The target is a DUF6504 domain-containing protein from an Anaerolineae bacterium.

Target sequence: MPTTIFQLITVELPVGAGHDALPAAFWWHGRRYEIAGYGRRWQDEDESWQHLLAQTRAGDTVELRRHGQTGEWQLARAWWQDAAV

Starting antibody Fv, numbered sequentially along each chain: VH: DVQLQESGPSLVKPSQTLSLTCSVTGDSITSNPWSWIRKFPGNRLEYMGFVTGGGGTYYNPSLKSRISITRDTSKNQYYLDLNSVTTEDTATYYCANDFLEYWGQGTLVTVSA VL: DIVLTQSPATLSVTPGNSVSLSCRASQSILGFLHWYQQKSHESPRLLIKYASTLESGIPSRFSGSGSGTDFTLSINSVETEDFGMYFCQQESSGHQTFGGGTKLEIK

Co-folded model of the target and the binder:
Amino acid sequence: MPTTIFQLITVELPVGAGHDALPAAFWWHGRRYEIAGYGRRWQDEDESWQHLLAQTRAGDTVELRRHGQTGEWQLARAWWQDAAV
Amino acid sequence: DVQLQESGPSLVKPSQTLSLTCSVTGDSITSNPWSWIRKFPGNRLEYMGFVTGGGGTYYNPSLKSRISITRDTSKNQYYLDLNSVTTEDTATYYCANDFLEYWGQGTLVTVSA
Amino acid sequence: DIVLTQSPATLSVTPGNSVSLSCRASQSILGFLHWYQQKSHESPRLLIKYASTLESGIPSRFSGSGSGTDFTLSINSVETEDFGMYFCQQESSGHQTFGGGTKLEIK
Repeated sequence: MPTTIFQLITVELPVGAGHDALPAAFWWHGRRYEIAGYGRRWQDEDESWQHLLAQTRAGDTVELRRHGQTGEWQLARAWWQDAAV
Repeated sequence: DVQLQESGPSLVKPSQTLSLTCSVTGDSITSNPWSWIRKFPGNRLEYMGFVTGGGGTYYNPSLKSRISITRDTSKNQYYLDLNSVTTEDTATYYCANDFLEYWGQGTLVTVSA
Repeated sequence: DIVLTQSPATLSVTPGNSVSLSCRASQSILGFLHWYQQKSHESPRLLIKYASTLESGIPSRFSGSGSGTDFTLSINSVETEDFGMYFCQQESSGHQTFGGGTKLEIK
């Protein structure tokens, strides 16, 4: 089962990337998570939240989401490789 | 726990619309994608698409001209409409939650003249 | 489209022996690969998520490995309840596909 989180995060965008670029890393609880790649993406009909799955370099899978109007990012859910993370 | 149950006709004539309902208990459909999958004779599985609680959709490109997935959050139900069916649409249809952890029992739909 | 090729198509095994089932992706899917079991007259059951994460309630004799294009589901000491169909599924890059399945049957 994933861990349900839905907390604000700070993202790092790739160098020279525009506002709509996908994150290269994110910070949560003082820890940096480097992103190795992306999976499935989806959005709500009203475009309030844009969702994506990402895998970290450490092998964790996370669901990130960006608010379409405010541009804020959240860590929504996580499938941690270690259940104790 | 989450339970899903498919309902609808078991026999549909070619050129008609196949319409199914998924009833969900134990979770609200308001926050996650909810999926339709089908299994053809010969054990081939096909992901058909999803609808989110907010009404966003994704459709398999092979079906996108014929498929519609909708929901009614007040009834905690979501629906599959597949238009212009042929005998090649004969399959067992499953509804499933986000991440395909919970599946309905499946309902066989036969398309026959 | 990402094609998942499962092999072998059929695998005959005596209970107590161990087996490995293969799923190969036509392009890299990182670790966005899942494994399902489907017994006769039942719905699919999720076994392994994201290549190697065992789902809650699945016996520890099941394990998954691989990343990129080559993935393996392993069953240590097959039990009679394990016979049935096994499918891999990917959710990389926007649309999801399933493998053709491997039938695990009693030898």

All structures and effects here are computed, not measured, and come from comparing predicted interfaces.

What does N32T do in VH CDR-H1? It leaves predicted binding about the same. Asn32 only grazes target Arg77, as does the threonine that replaces it. VL Glu91 loses its packing on target Leu53, at no evident cost.

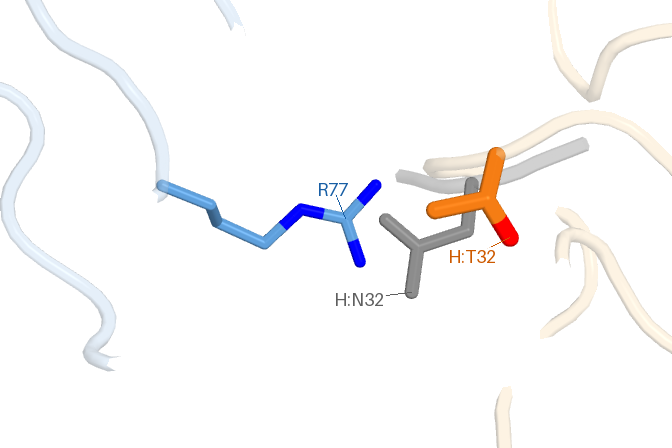
VH N32T beside target Arg77, with the old side chain in gray, the new one in orange and target residues in blue. The close-ups each come from a single predicted structure, whose polar contacts are dashed; some don't hold up in repeat predictions, and the text doesn't count them.

And N32E at the same VH position? The predicted effect is again neutral. Glutamate could pair with target Arg77, but stays at its fringe. That arginine gains a hydrogen bond to the backbone of VH Ser31 and loses its salt bridge to VH Asp98, changes that may cancel out.

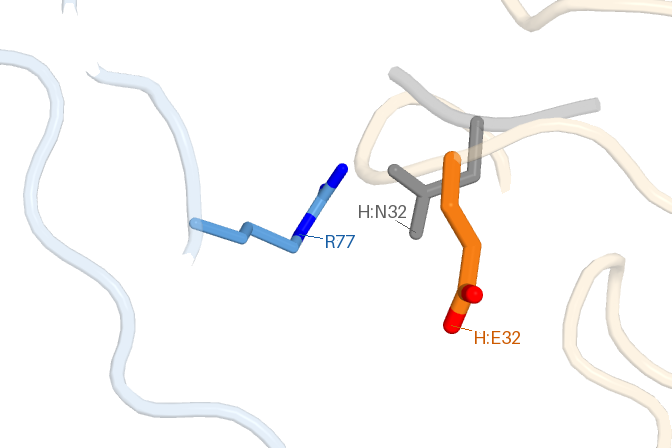
VH N32E beside target Arg77.

How does G54S/G31D fare, the first in VH CDR-H2 and the second in VL CDR-L1? The pair underperforms badly in silico. VH Gly54 lay at the edge of target Asp44 and Glu45, while the backbone of VL Gly31 hydrogen-bonded to target Gln55. The variant has no reliable placement on the target, and neither substitution can be singled out as the cause.

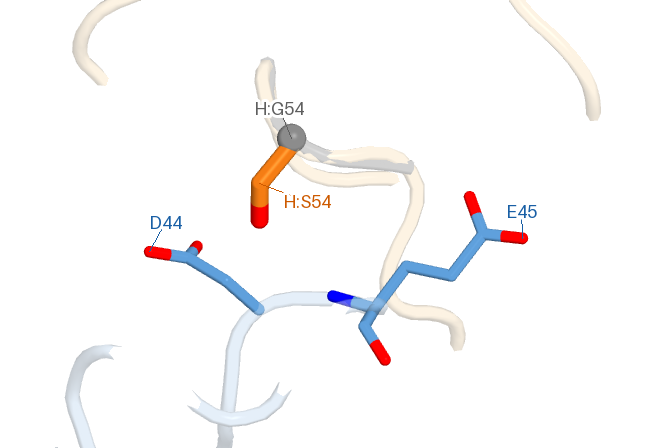
VH G54S near target Asp44 and Glu45, with the variant laid onto the earlier design's pose.

What comes of L30N in VL CDR-L1? It is predicted to impair binding severely. Leu30 rests against target Gly37, and with asparagine the complex can no longer be modelled with confidence. A glycine leaves flat backbone exposed, which a nonpolar side chain may cover better than a polar amide.

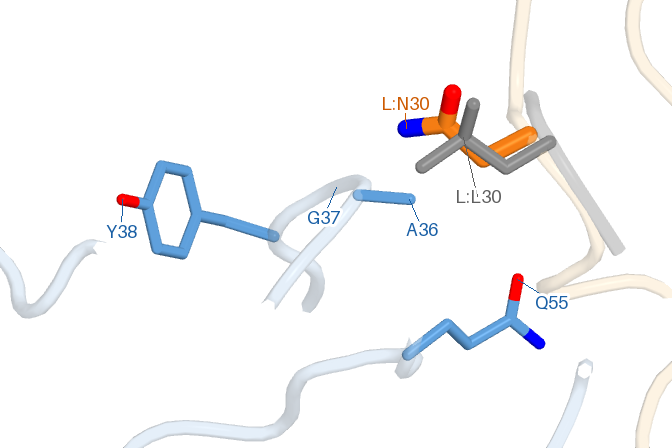
VL L30N with target Ala36, Gly37, Tyr38 and Gln55.

What happens with F99L in VH CDR-H3? Predicted binding hardly moves. Phenylalanine lies against target Leu53, Arg77 and Trp79, whereas the smaller leucine keeps only Trp79. Elsewhere, VH Thr52 gains packing on target Trp42 and VL Glu91 loses it on Leu53. A hydrophobic contact with Trp79 may be enough here.

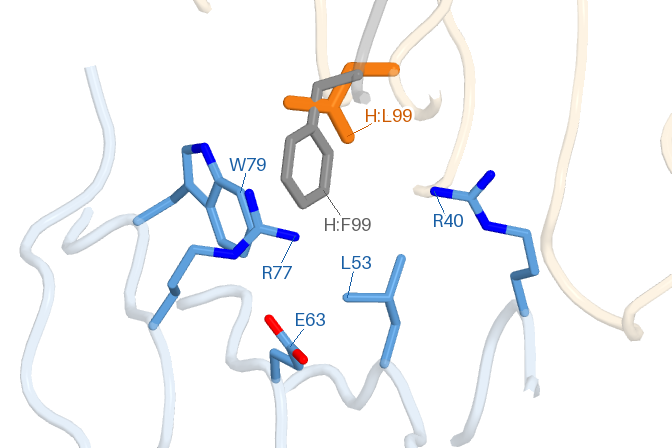
VH F99L with target Arg40, Leu53, Glu63, Arg77 and Trp79.

How about G31S in VL CDR-L1? This substitution is predicted to improve binding, and the variant becomes the incumbent. Serine keeps glycine's backbone hydrogen bond to target Gln55, while VL Glu91 comes off target Leu53. The contacts do not explain the gain, though serine may steady the loop by limiting its flexibility.

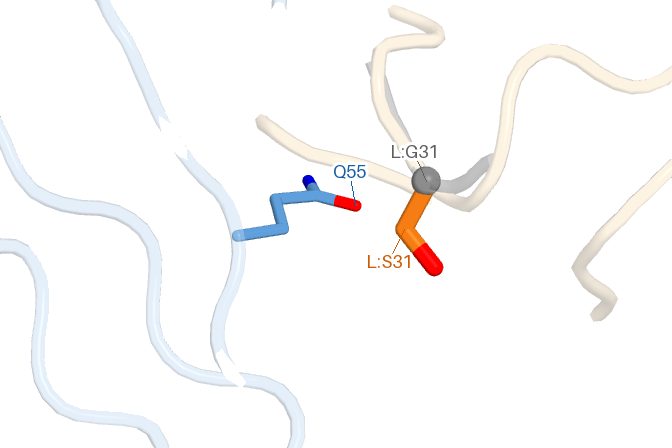
VL G31S beside target Gln55.

Where does VL L30V lead? Its predicted effect is strongly negative. In the incumbent, Leu30 spans target Gly37 and Gln55, but the shorter valine reaches only Gln55. VH Thr52 and Gly54 also lose hydrogen bonds to target Asp44. Being hydrophobic seems insufficient at this position without leucine's reach.

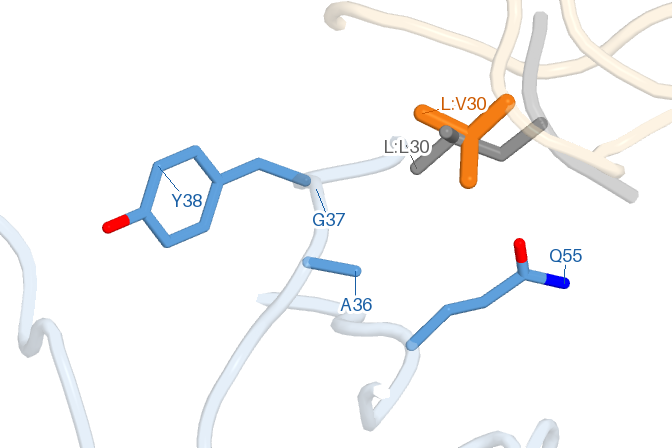
VL L30V with target Ala36, Gly37, Tyr38 and Gln55.

What does S92R do in VL CDR-L3? It outperforms the incumbent in silico and is carried forward. Serine only skimmed target Tyr38 and Gly39. Arginine hydrogen-bonds to the Tyr38 backbone, and its own backbone pairs with that of target Arg40. Neighbouring VL Glu91 gains packing on Arg40 and Leu53. A long hydrogen-bond donor appears to suit this exposed strand.

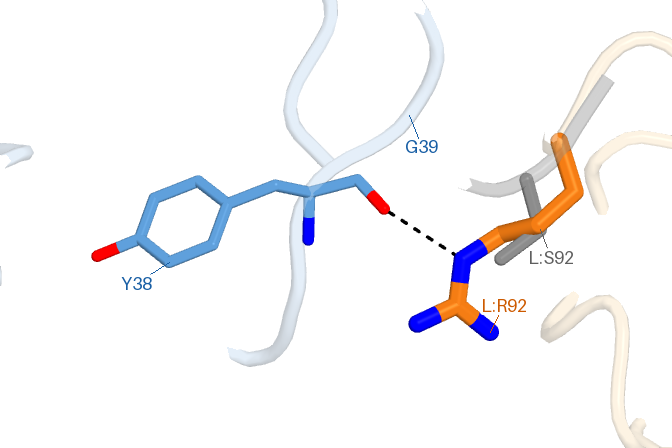
VL S92R with target Tyr38 and Gly39.

What follows from K49R/S52N, in the VL framework and CDR-L2 respectively? The predicted effect is positive, and both substitutions join the incumbent. Lys49 had only marginal contact with target Trp79, while arginine packs against it, as a flat guanidinium group readily can on an aromatic ring. Asn52 preserves serine's hydrogen bond to target Gln81. The new packing is a plausible cause, but this round cannot divide the credit.

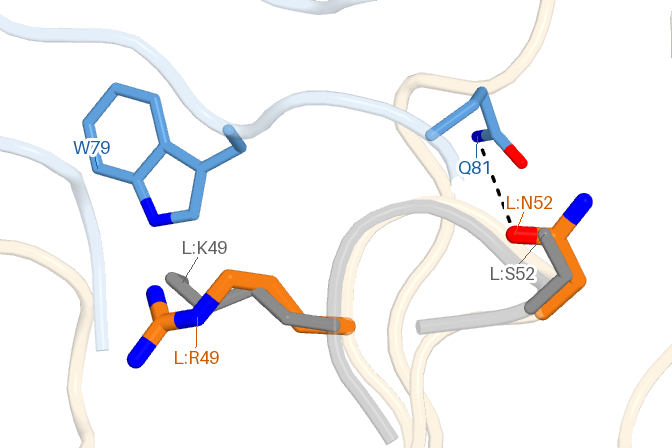
VL K49R/S52N with target Trp79 and Gln81.

How does VL L30N behave in the present incumbent? It is predicted to impair binding, though less drastically than before. Leucine's packing on target Gly37 and Gln55 gives way to glancing contact with these and Ala36, and VH Gly54 loses its backbone hydrogen bond with target Glu45. As with valine, poorer coverage of Gly37 is a likely reason.

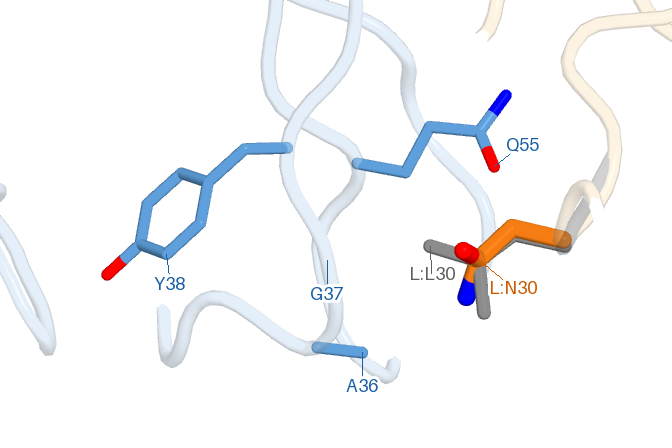
VL L30N with target Ala36, Gly37, Tyr38 and Gln55.

What is the result of N32E/G56R in VH CDR-H1 and CDR-H2? Together they underperform in silico. Asn32 by now hydrogen-bonds to target Arg77, whereas glutamate finds no stable partner. Unlike the peripheral Gly56, arginine packs on target Gln43 and forms a salt bridge with Asp46. However, VH Thr52 and Gly54 lose their hydrogen bonds to target Asp44 and Glu45. These losses may outweigh the new charge pair. N32E was neutral alone, but in a design lacking the Asn32 bond, so either substitution could be responsible.

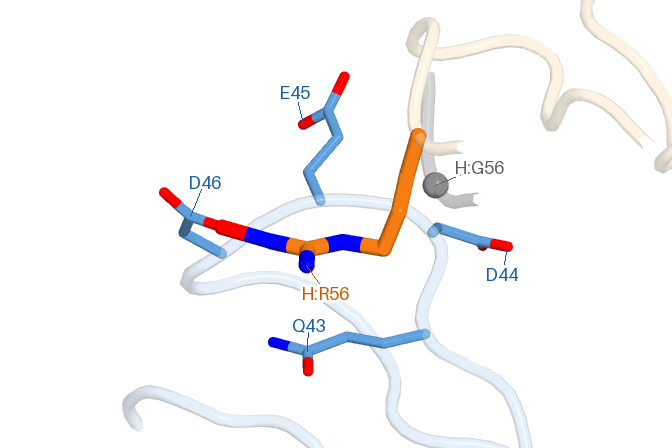
VH G56R with target Gln43, Asp44, Glu45 and Asp46.

And Y50T in VL CDR-L2? Predicted binding falls sharply. The tyrosine ring covers target Thr61 and Trp79, while threonine merely brushes Gln55 and Thr61. Target Arg40 also loses its salt bridge to VH Asp98 and its packing with VL Glu91, and the bond from VH Gly54 to target Asp44 disappears. The large ring probably helps seat the whole Fv.

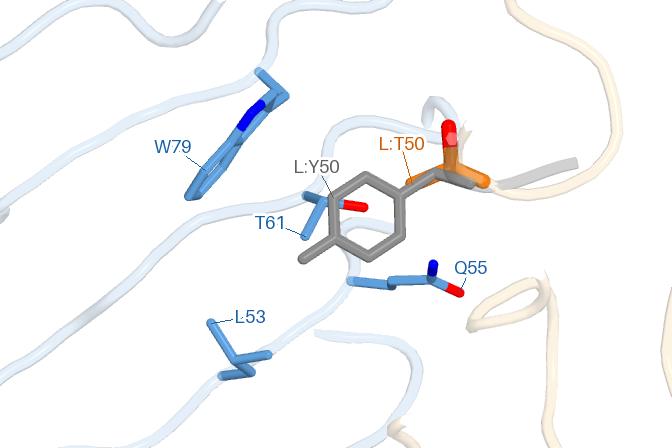
VL Y50T with target Leu53, Gln55, Thr61 and Trp79.

What does F32M/N52K bring to VL CDR-L1 and CDR-L2? The predicted effect is negative. Methionine retains phenylalanine's packing on target Gly39, Leu53, Ala54 and Gln55, but misses Tyr38. Lysine gives up asparagine's hydrogen bond to target Gln81, and VH Gly54 loses its bond with target Glu45. Since each substitution sheds a contact, both may contribute.

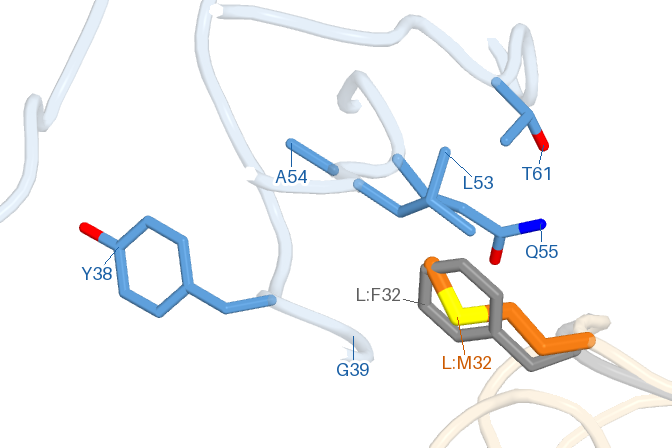
VL F32M with target Tyr38, Gly39, Leu53, Ala54, Gln55 and Thr61.

What happens with G54Y in VH CDR-H2? It falls far short of the incumbent in silico. Glycine uses its backbone to hydrogen-bond with target Asp44 and Glu45, and tyrosine replaces those bonds with packing on Asp44. Having no side chain probably lets this turn approach the acidic loop closely.

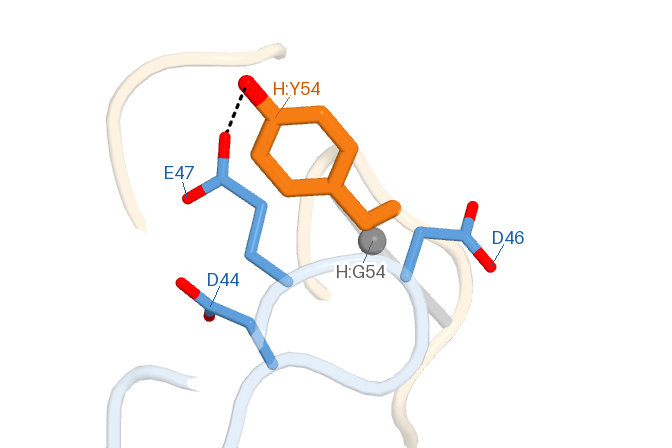
VH G54Y with target Asp44, Asp46 and Glu47.

How does F32L fare in VL CDR-L1? It is predicted to impair binding greatly. Of the patch that phenylalanine covers, target Tyr38, Gly39, Leu53, Ala54 and Gln55, leucine holds only Gln55. VH Asp98 also loses its salt bridge with target Arg77. A broad ring seems to fit this surface better than branched leucine or flexible methionine, although methionine was never tried alone.

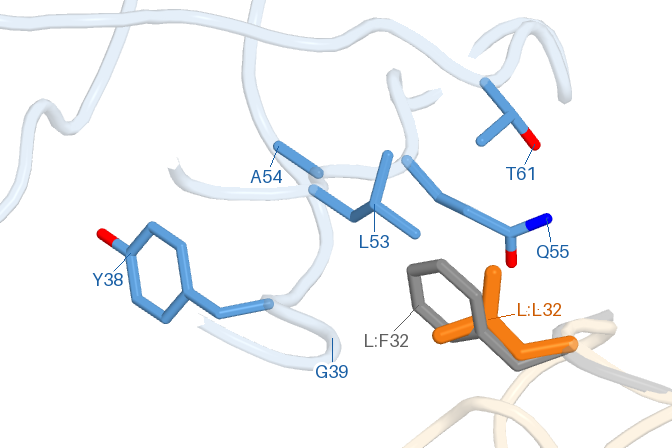
VL F32L with target Tyr38, Gly39, Leu53, Ala54, Gln55 and Thr61.

What about G55P in VH CDR-H2? A large negative effect is predicted. Glycine made little contact here, whereas proline packs on target Glu45, which also gains a salt bridge to VH Arg71. Yet the hydrogen bonds from VH Thr52 and Gly54 to target Asp44 and Glu45 vanish. Proline's rigid backbone probably bends the turn away from the shape those bonds require.

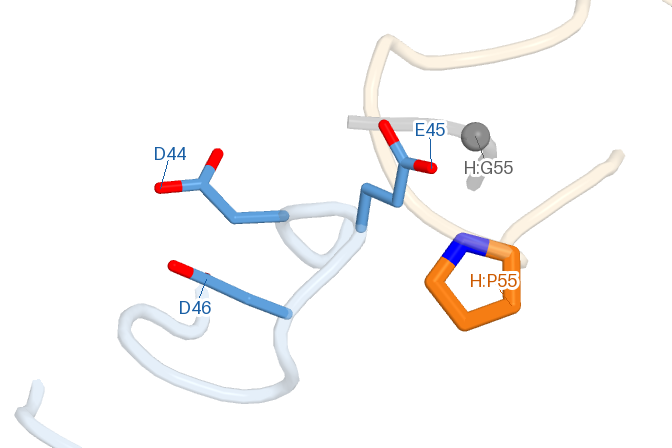
VH G55P with target Asp44, Glu45 and Asp46.

What does T52N do in VH CDR-H2? The variant underperforms in silico. Threonine's hydrogen bond to target Asp44 is replaced by loose contact with Gln43, Asp44 and Glu45. VH Gly54 loses its backbone bonds too, and VH Asp98 its salt bridge to target Arg77. Asparagine can donate hydrogen bonds, but its longer side chain may put the donor out of position.

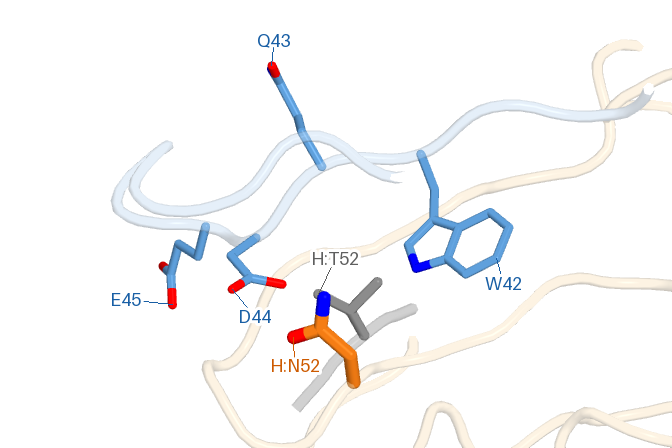
VH T52N with target Trp42, Gln43, Asp44 and Glu45.

Which design comes out best overall? It carries VL G31S/K49R/S52N/S92R with an unchanged VH. It is predicted to bind far better than the starting Fv, and its interface is modelled with confidence.

Final sequence: VH: DVQLQESGPSLVKPSQTLSLTCSVTGDSITSNPWSWIRKFPGNRLEYMGFVTGGGGTYYNPSLKSRISITRDTSKNQYYLDLNSVTTEDTATYYCANDFLEYWGQGTLVTVSA VL: DIVLTQSPATLSVTPGNSVSLSCRASQSILSFLHWYQQKSHESPRLLIRYANTLESGIPSRFSGSGSGTDFTLSINSVETEDFGMYFCQQERSGHQTFGGGTKLEIK

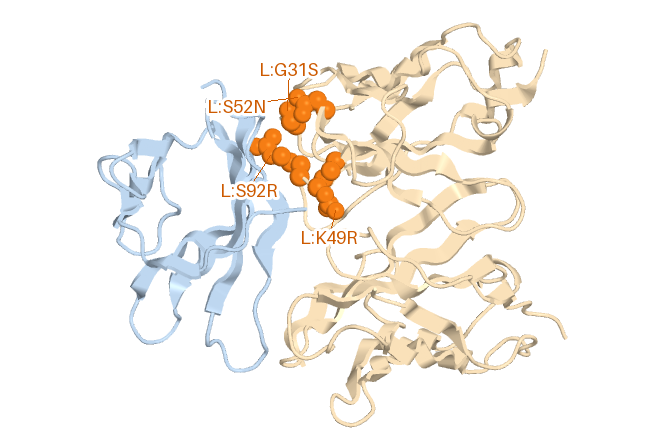
The whole final complex, with the target in pale blue, the binder in pale orange and side chains that differ from the start as orange spheres.

So what does this target want from a binder? On its strands, the predictions favor broad nonpolar coverage: VL Leu30 over Gly37, VL Phe32 across Tyr38, Gly39 and Leu53 to Gln55, and VL Tyr50 on Thr61 and Trp79. Target Trp79 also takes VL Arg49 and a hydrophobic residue at VH 99, either phenylalanine or leucine. VH Pro33 and Phe50 cover target Trp42, though neither was varied.

Among polar contacts, the predictions favor arginine at VL 92 for the backbone of target Tyr38 and Arg40, and serine at VL 31 beside Gln55. The best design also sets the untested acids VH Asp98 and VL Glu91 against target Arg40, with Asp98 and VH Asn32 engaging Arg77 and VL Asn52 bonding to Gln81.

At the acidic loop of target Asp44 and Glu45, the predictions favor a compact CDR-H2 with VH Thr52, Gly54 and Gly55. They argue against adding bulk or proline to that turn, even where a new salt bridge results, and against shrinking VL Leu30, Phe32 or Tyr50.